# An antibody on the helical face of acylphosphatase

The surface this antibody covers on bacterial acylphosphatase centers on a helix with an exposed phenylalanine and long, positively charged arginines. A glycine-rich loop leads into that helix, aspartates from a second helix lie along one side, and the C-terminal tail runs along the other. All the structures and binding effects described here come from computation, and none has been observed in an experiment.

The target sequence: MVARHIIFSGTVQGVGFRFTAHRMAARHQLTGYVRNLSDGTVEMLAQGSAGDIEDCIRDIQQSLIGHIREIKTEEAPPNPRYADFRITF

The starting antibody Fv: VH: QVQLVQSGAEVKKPGASVKVSCKASGYTFLEYYINWMRQAPGQGLEWMGWIAPVDDMETYADKFQGRVTFTLDTSISTAYMELSRLRSDDTAVYYCARDSYRGLALAYWGQGTLVTVSS VL: DVVMTQSPLSLPVTLGQPASISCRSSQSYPTSSRSRNLHWYLQKPGQSPQLLIYLVSKRASGVPDRFSGSGSGTDFTLKISRVEAEDVGVYYCMQAALDLYTFGQGTKLEIK

The predicted pose of the binder on its target:
């Protein structure tokens, strides 16, 4: 299990991004969260296998083609308190 | 606890439309999709499609494309399925179900709504 | 399009004996996360379907440990180690590996 902190930039708020990310995370059995940030970006914390996280990001990109300008990913320490994947508001 | 409560049974004539409601409670409505299935008498389960908790984010199975419409009223945590141009072979029990973070398993189901189409 | 094929379609079983239900997908998936999205449901007589097994092998809340799931790739199996009267109903496998869900035809388990 690894954790990754991901920032999506572009036309990513107000386009159903968080709901799309939530469904893709569920498809790949990830835990963590997704939320809008005040700077117009979307933040995602994803926990699972590295391959499942990468597959999830690829599915999000395919679903929201043309909306994502940049994706920044950092490793994060896993937190077992995330037992599911949530949209936080 | 999670509950999905559907509207009551309907009797319709061929060519009419039916709209089935599915009221959700016990969870944050905006976090999960609602799926619709049907089951004709003596037959298996058939997936009809899903709707996300926002407008314009829905998918329909090919068989139902053009005849079915999914909508929501998020103010009352309610999903709707409308099936038009009804035929006698649309007689079935219609179910709503919520997906889950566990591989999109359909963890919670409504009680079902019998729609009978007869002349 | 994915087709999920169950075998057998009718399963008469003596109380206390084991039962086994096969589910086969017409397609395999390139990633392990997608191939794990195989779930089983039980529809008891007169009831809505209920989730029984999720992610191939995980029991849903309240499901007795006499139920077990296994499989990989395209071939999946549900087993009941000792059938009880309350296990009567129709068992469905379902794939959720794509945005489309596909149910198997159902297996009707009856006590003989």
């Amino acid at each position: 299990m690894v954790a990754r902190h991901i920032i999506f930039s572009g036309t990513v708020q107000g386009v159903g991004f968080r709901f799309t990310a939530h469904r893709m995370a569920a498809r790949h059995q990830l835990t963590g969260y997704v939320r809008n940030l005040s700077d117009g970006t979307v933040e995602m914390l994803a926990q699972g296998s590295a391959g499942d996280i990468e597959d999830c990001i690829r599915d999000i990109q395919q679903s929201l083609i043309g909306h994502i300008r940049e994706i920044k990913t950092e490793e994060a320490p896993p937190n077992p308190r995330y037992a599911d994947f949530r949209i936080t508001f | 606890q999670v509950q999905l409560v559907q509207s009551g049974a309907e009797v319709k004539k061929p060519g009419a439309s039916v709209k089935v409601s599915c009221k959700a409670s016990g969870y944050t409505f905006l976090e999960y999709y609602i799926n619709w299935m049907r089951q004709a008498p003596g037959q298996g389960l058939e997936w009809m499609g899903w709707i996300a908790p926002v407008d314009d984010m829905e998918t329909y199975a090919d068989k139902f494309q053009g005849r079915v419409t999914f909508t929501l009223d998020t103010s009352i945590s309610t999903a709707y399925m409308e099936l038009s141009r009804l035929r006698s072979d649309d007689t079935a029990v219609y179910y709503c179900a919520r997906d889950s973070y566990r591989g999109l398993a359909l963890a919670y189901w409504g009680q079902g709504t019998l729609v009978t189409v007869s002349s | 399009d994915v087709v999920m094929t169950q075998s057998p379609l009718s399963l008469p079983v003596t109380l206390g004996q084991p039962a086994s239900i096969s589910c086969r997908s017409s397609q395999s998936y390139p990633t392990s996360s997608r191939s794990r999205n195989l779930h089983w449901y039980l529809q008891k007589p007169g009831q809505s379907p209920q989730l029984l097994i999720y992610l191939v092998s995980k029991r849903a809340s309240g499901v007795p440990d006499r139920f077990s799931g296994s499989g990989s790739g395209t071939d999946f199996t549900l087993k009941i180690s000792r059938v009880e009267a309350e296990d009567v109903g129709v068992y469905y496998c379902m794939q959720a590996a794509l945005d489309l869900y596909t149910f198997g035809q159902g297996t009707k388990l009856e006590i003989k």

Binder residues carry H: for the heavy chain or L: for the light chain, and target residues have no prefix. Numbering is sequential along each chain, not by an antibody scheme. Each variant is made from the running best and compared with it, beginning with the starting design.

## CDR-H1, CDR-H3 and CDR-L1

How does predicted affinity change with H:L30→I? It holds about steady, so the starting design stays. Leucine at this CDR-H1 position only grazes F19 and I87, and isoleucine grazes F19 alone. With so little contact, moving the branch point of a greasy side chain probably matters little.

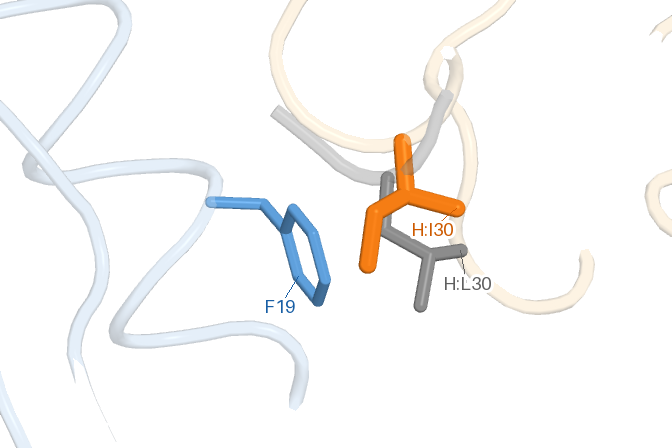
H:L30→I near F19, with the old side chain in gray, the new one in orange and target residues in blue. Only one of the repeated predictions is pictured each time, with dashes for its possible hydrogen bonds; the discussion ignores those that don't recur across predictions.

Does H:Y32→P gain affinity? No, predicted affinity is essentially unchanged, and tyrosine stays. Its ring rests against H22, whereas proline makes no lasting contact, and neighboring H:E31 also loses its backbone hydrogen bond to H22. These contacts with the histidine appear dispensable here.

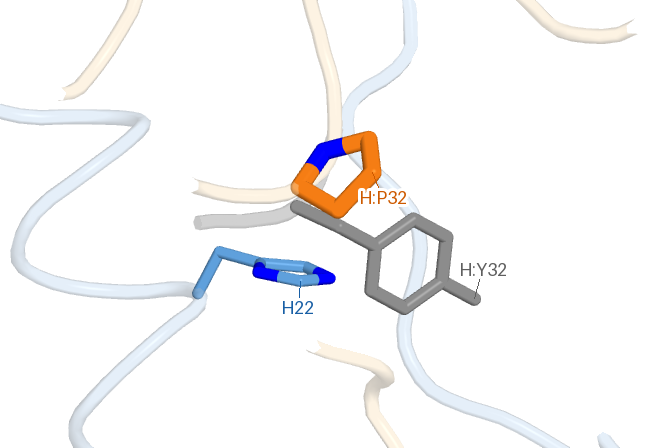
H:Y32→P beside the target's H22.

Should we worry that H:L104→F might wreck binding? Yes, binding is predicted to be far worse. This CDR-H3 leucine nestles against R23, A26 and R27 on the central helix. With phenylalanine, the antibody cannot be placed reliably on the target, so there are no new contacts to inspect. A plausible reading is that the larger, rigid ring does not fit.

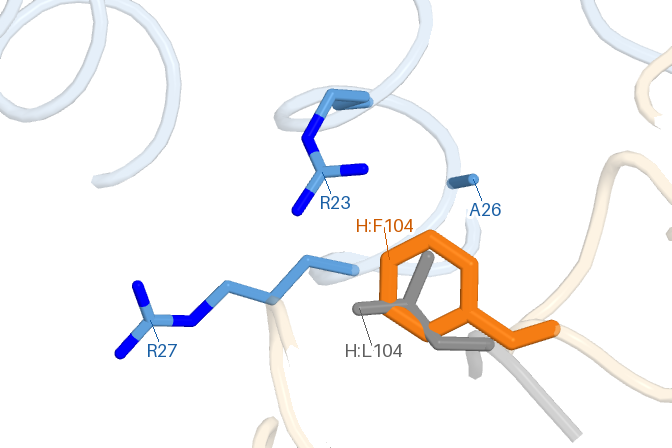
H:L104→F with R23, A26 and R27.

Does the L:T31→K variant retain less affinity than the running best? Yes, it is predicted to retain far less. The CDR-L1 threonine just brushes D55, so a lysine might seem well placed for a salt bridge, yet the variant yields no trustworthy bound structure. The faint original contact does not explain so large a loss.

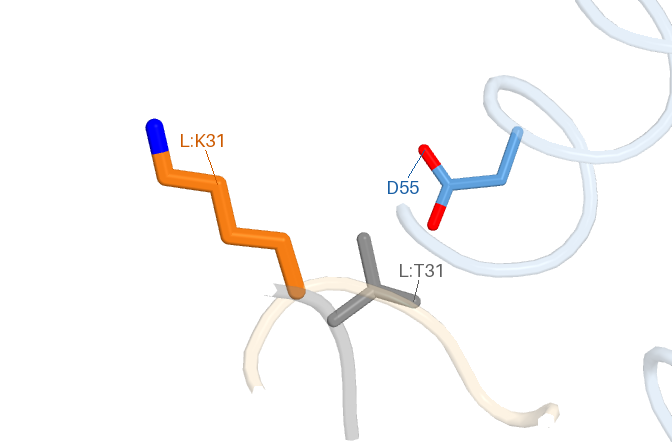
L:T31→K near the target's D55.

## Around F19 and the target's tail

What is the call on H:Y33→T: keep, cut or indifferent? Keep; predicted binding improves, and this becomes the running best. The CDR-H1 tyrosine leans on R23, while threonine lies against F19. In CDR-H2, H:W50 and H:A52 take over contact with F19 from H:P53 and H:V54, and H:D55 reaches G16. Farther off, L:N37 loses its hydrogen bond to Q29. The smaller side chain may let the heavy chain settle more comfortably around the phenylalanine.

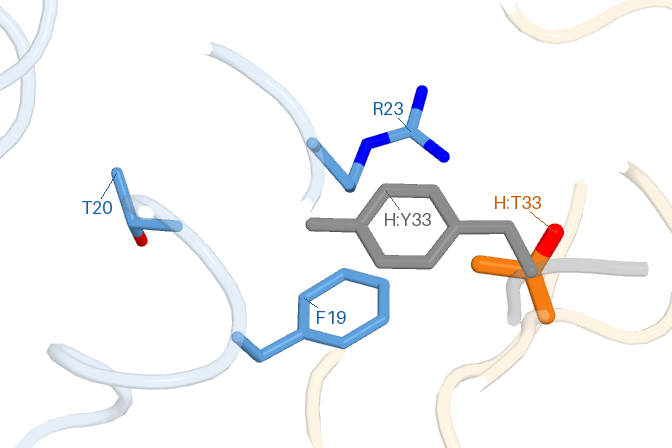
H:Y33→T with F19, T20 and R23.

What does H:M57→S do to affinity? It lowers predicted affinity, so methionine stays. That long, flexible CDR-H2 side chain covers G16 and F19, whereas serine only skims F19. The loss of nonpolar contact is the likely cost.

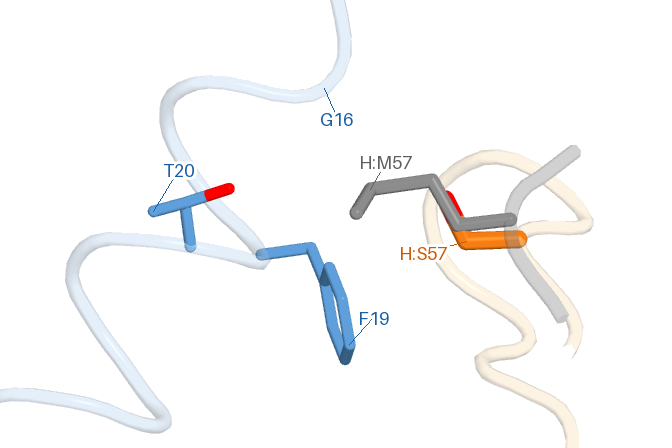
H:M57→S with G16, F19 and T20.

Which way does predicted affinity move with H:E31→Q? It rises, and the mutation joins the running best. The CDR-H1 glutamate forms a salt bridge with R86. Glutamine gives that up but still lies against R86, keeps the hydrogen bonds to H22 and the I87 backbone, and adds packing against I87. Elsewhere, H:V54 meets F19 and H:Y101 meets A83, while H:M57 leaves G16 and L:L98 loses its backbone bond to R27. The salt bridge seems unnecessary, and the gain may come from the surrounding fit.

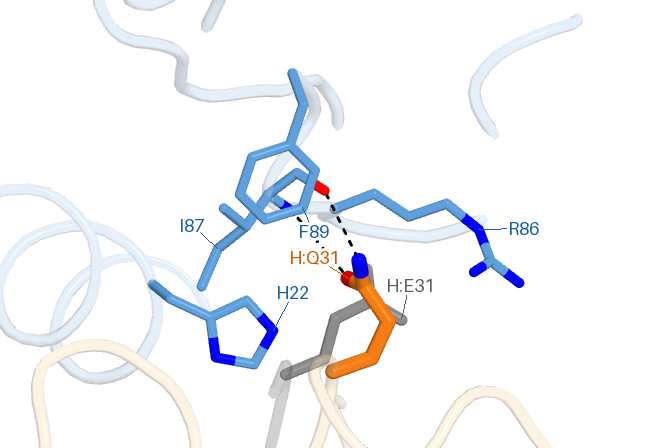
H:E31→Q with H22, R86, I87 and F89.

## The two ends of the central helix

Is L:N37→Q an affinity-raising mutation? No, it reduces predicted affinity. Both amides at this CDR-L1 position touch R27 and hydrogen-bond to its backbone, so the differences lie elsewhere. L:S33 loses its bonds to H28 and Q29, and H:Y101 leaves A83, although H:L104 and L:L98 gain contacts along the helix. The extra methylene may preserve the local bond at the price of shifting the loop.

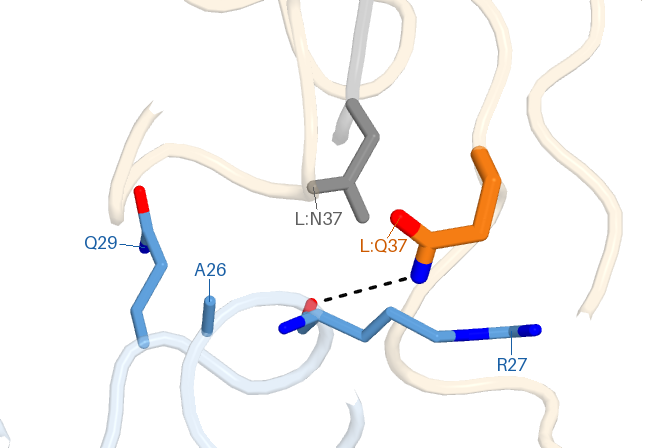
L:N37→Q with A26, R27 and Q29.

Is there reason to fear for binding with H:D55→M? Yes, it is predicted to worsen. Either residue in this CDR-H2 position sits against G16, but only aspartate forms a salt bridge with R18. With no other contacts changing, the missing charge pair is the simplest explanation.

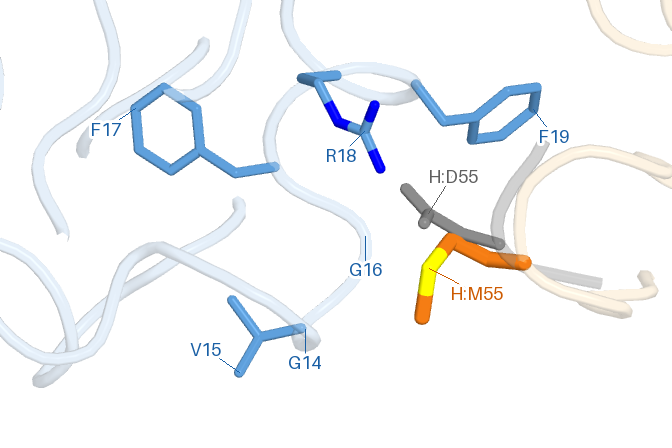
H:D55→M beside the target's G14 to F19 stretch.

Does H:L30→A leave less affinity than the running best has? No, predicted affinity is about the same, and leucine stays. Both side chains make only glancing contact with F89. H:M57 regains G16, while H:V54, H:Y101 and H:G103 lose contacts with F19, A83 and A26, respectively. Together with the isoleucine variant, this suggests that the size of this side chain is not critical.

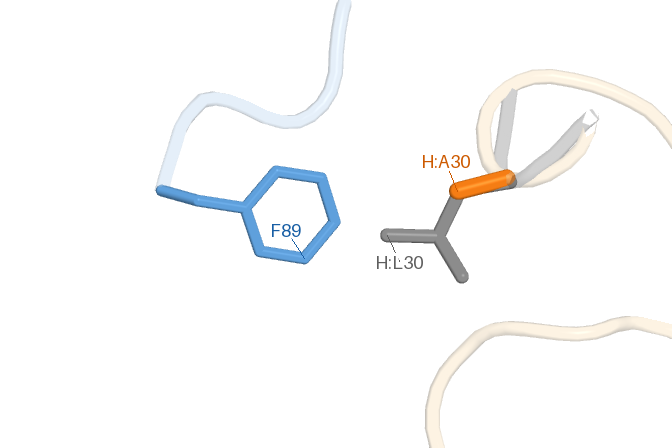
H:L30→A near the target's F89.

## CDR-H3 and the loops on either side

Keep, cut or indifferent for H:Y101→G? Cut; predicted binding is much worse. The CDR-H3 tyrosine lies across A83 and D84 and hydrogen-bonds to the A83 backbone. Glycine instead makes a main-chain bond with F85, and H:Y32 picks up D84, but H:Q31 loses contacts with H22 and I87, and the salt bridge from H:D99 to R23 breaks. Removing the ring probably both uncovers the target's tail and loosens the loop.

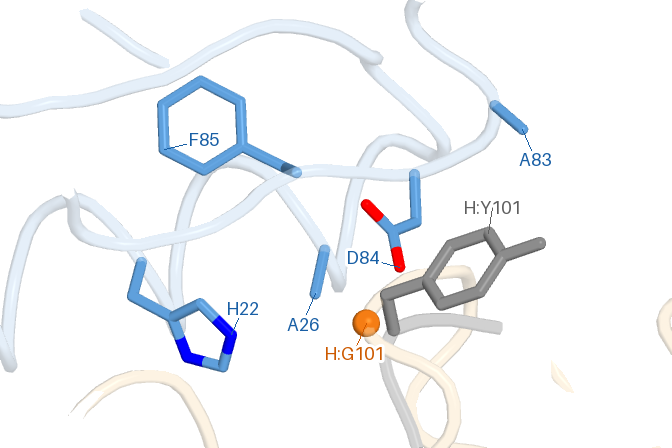
H:Y101→G with H22, A26, A83, D84 and F85.

What effect does H:Q31→W have on affinity? It lowers predicted affinity sharply. Tryptophan lies against I87 and F89 but gives up the contact with R86 and the hydrogen bonds to H22 and the I87 backbone. In CDR-H3, H:Y101 parts from A83 and H:G103 from A26. The bulky ring seems to find room only by shifting how the antibody sits.

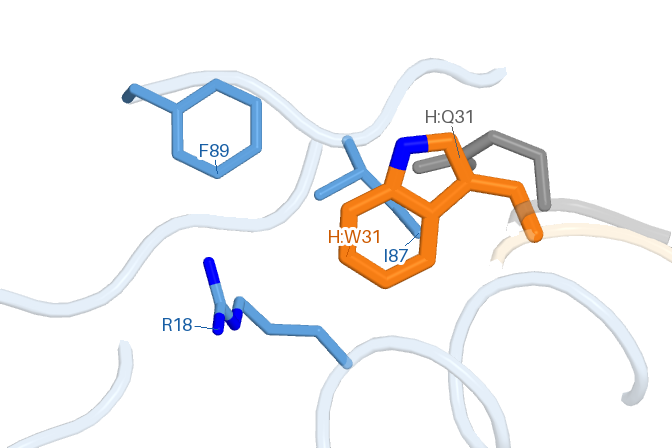
H:Q31→W with R18, I87 and F89, the old binder overlaid on the new pose.

What happens to predicted affinity with H:G103→L? It falls steeply. Glycine's backbone hydrogen-bonds directly to the backbone of A26, and with leucine no dependable binding arrangement emerges. Such a close approach may leave no room for a large side chain, or CDR-H3 may need a bend that glycine adopts most easily.

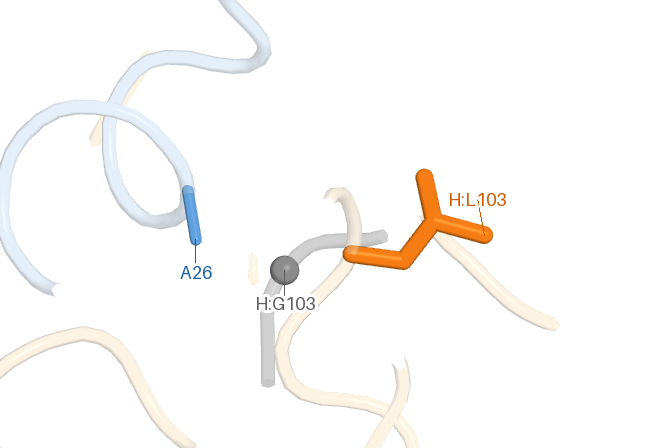
H:G103→L beside the target's A26.

Does L:R36→H bring a gain in affinity? No, computed affinity drops. The CDR-L1 arginine lies along Q29, hydrogen-bonds to it and forms a salt bridge with D52. Histidine, shorter and mostly neutral, keeps no stable contact. The bond from L:S33 to Q29 and the bridge from H:D99 to R23 also go, and new L:L98 contacts with R23 and M24 apparently do not compensate. Reach and charge probably both matter here.

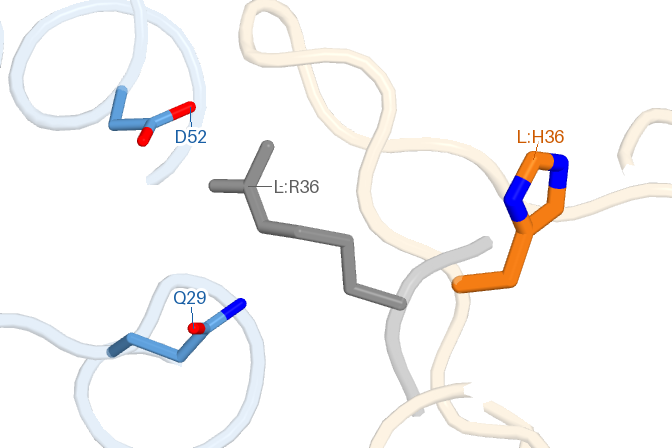
L:R36→H with Q29 and D52.

Should H:L104→G make us nervous about binding? Yes, a large loss is predicted. Leucine rests on R23 and A26 in the running best, while glycine has no persistent contact. H:G103 loses its bond to A26, H:D99 loses its bridge to R23, and H:Y101 moves from A83 toward F85 and the target's L30. Since phenylalanine also fares badly, this spot seems to need filling without crowding.

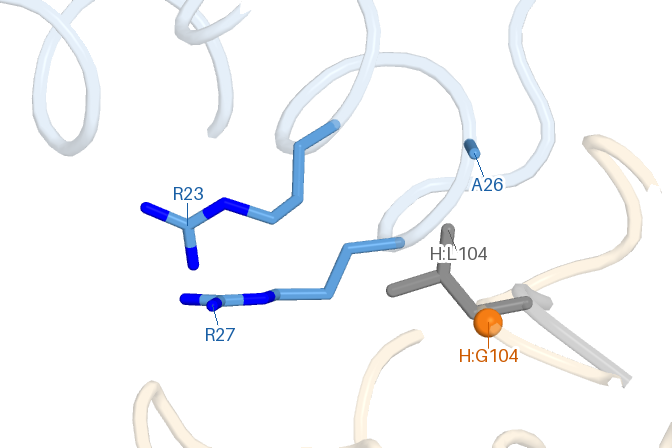
H:L104→G with R23, A26 and R27.

## CDR-L3 and the C-terminal edge

Does the L:L100→P variant hold less affinity than the running best? No, it is predicted to hold more, and it becomes the running best. Neither residue at this CDR-L3 position keeps contact with the target. With proline, however, the backbone of L:A97 hydrogen-bonds to R27, H:L104 reaches R27 and H:M57 returns to G16, while packing of H:Y101 on A83 and L:R36 on Q29 is lost. Proline restricts the backbone, so it may help indirectly by holding the loop in a useful shape.

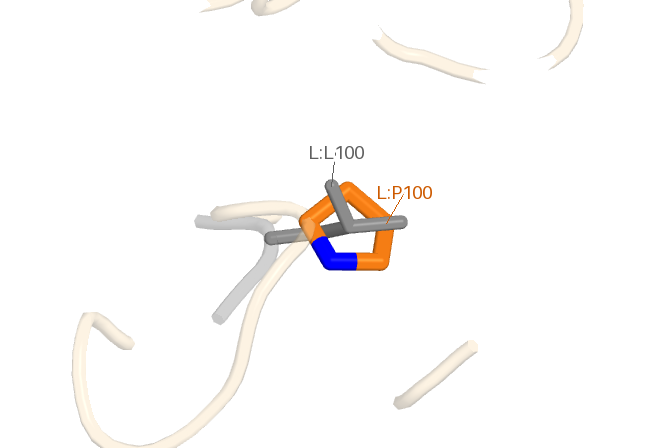
L:L100→P, with no target residue close enough to be drawn.

Is H:Y101→F one to keep, cut or shrug at? A shrug; predicted binding is flat, and tyrosine stays. Both rings rest against D84. Set beside the glycine variant, this suggests that the ring does the work and the hydroxyl is optional, at least in this design.

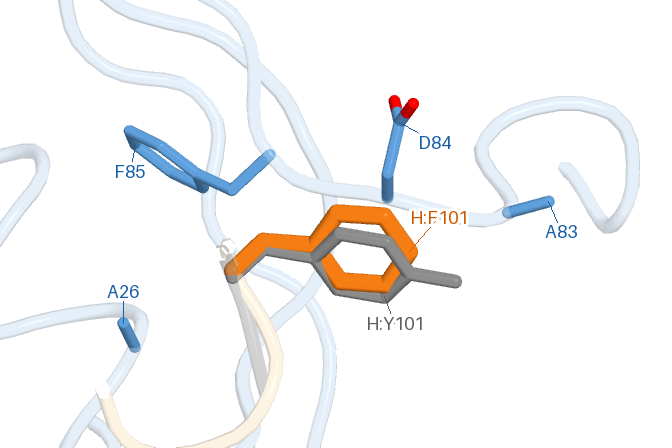
H:Y101→F with A26, A83, D84 and F85.

What does the reversal H:Q31→E do to affinity? Nothing meaningful is predicted, so glutamine stays. Here it hydrogen-bonds to the I87 backbone, whereas glutamate only brushes F19, I87 and F89. The earlier advantage of glutamine does not reappear, and the contacts do not clearly say why. Any preference for the neutral amide may depend on the rest of the design.

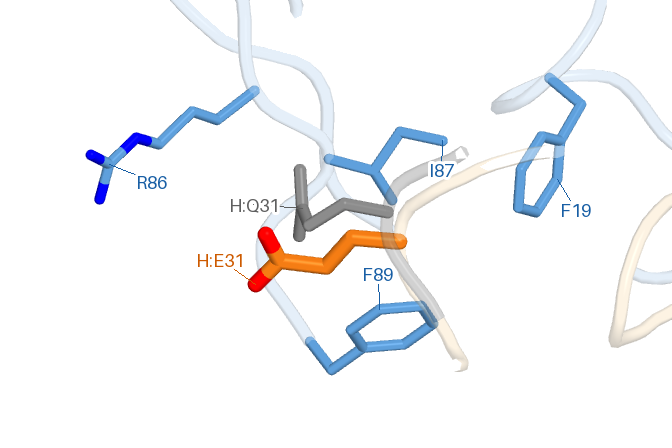
H:Q31→E with F19, R86, I87 and F89.

## The whole interface

The best design overall carries H:Y33→T, H:E31→Q and L:L100→P. It is predicted to bind far better than the start, and its interface is modelled with confidence.

Its sequence: VH: QVQLVQSGAEVKKPGASVKVSCKASGYTFLQYTINWMRQAPGQGLEWMGWIAPVDDMETYADKFQGRVTFTLDTSISTAYMELSRLRSDDTAVYYCARDSYRGLALAYWGQGTLVTVSS VL: DVVMTQSPLSLPVTLGQPASISCRSSQSYPTSSRSRNLHWYLQKPGQSPQLLIYLVSKRASGVPDRFSGSGSGTDFTLKISRVEAEDVGVYYCMQAALDPYTFGQGTKLEIK

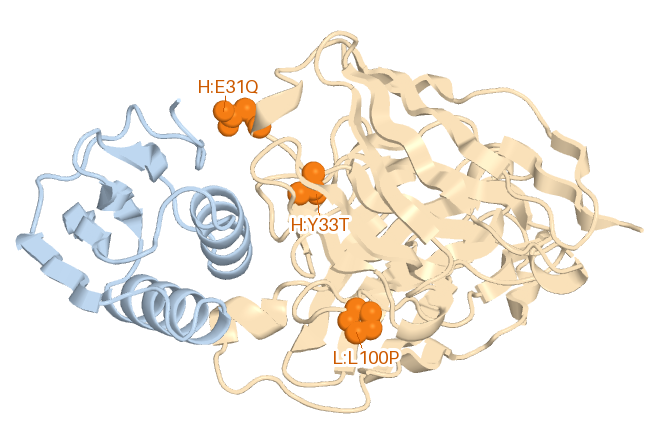
The final complex, with the target in pale blue, the binder in pale orange and side chains that differ from the start as orange spheres.

The predictions favor a close fit between CDR-H3 and the central helix. That means glycine at H:103 for the backbone bond to A26, and a leucine-sized nonpolar side chain at H:104 against R23, A26 and R27. Beside them, H:101 needs an aromatic ring over D84, either tyrosine or phenylalanine.

Around F19, they favor compact threonine at H:33, long nonpolar methionine at H:57 near G16, and aspartate at H:55 to pair with R18. On the light chain, they favor arginine at L:36 near Q29 and D52, the shorter amide at L:37 against R27, and proline at L:100, probably for loop shape. In the final model, L:D99 also pairs with R23 and R27, and L:R34 with D59, though no variant tests those binder positions.

Parts of CDR-H1 are more forgiving. H:30 accepts isoleucine or alanine, H:32 accepts proline in the starting design, and H:31 takes glutamine or, in the final setting, glutamate.

The largest predicted losses mark what to avoid: added bulk at H:103 or H:104, tryptophan at H:31, lysine at L:31, and stripping the side chain from H:101 or H:104.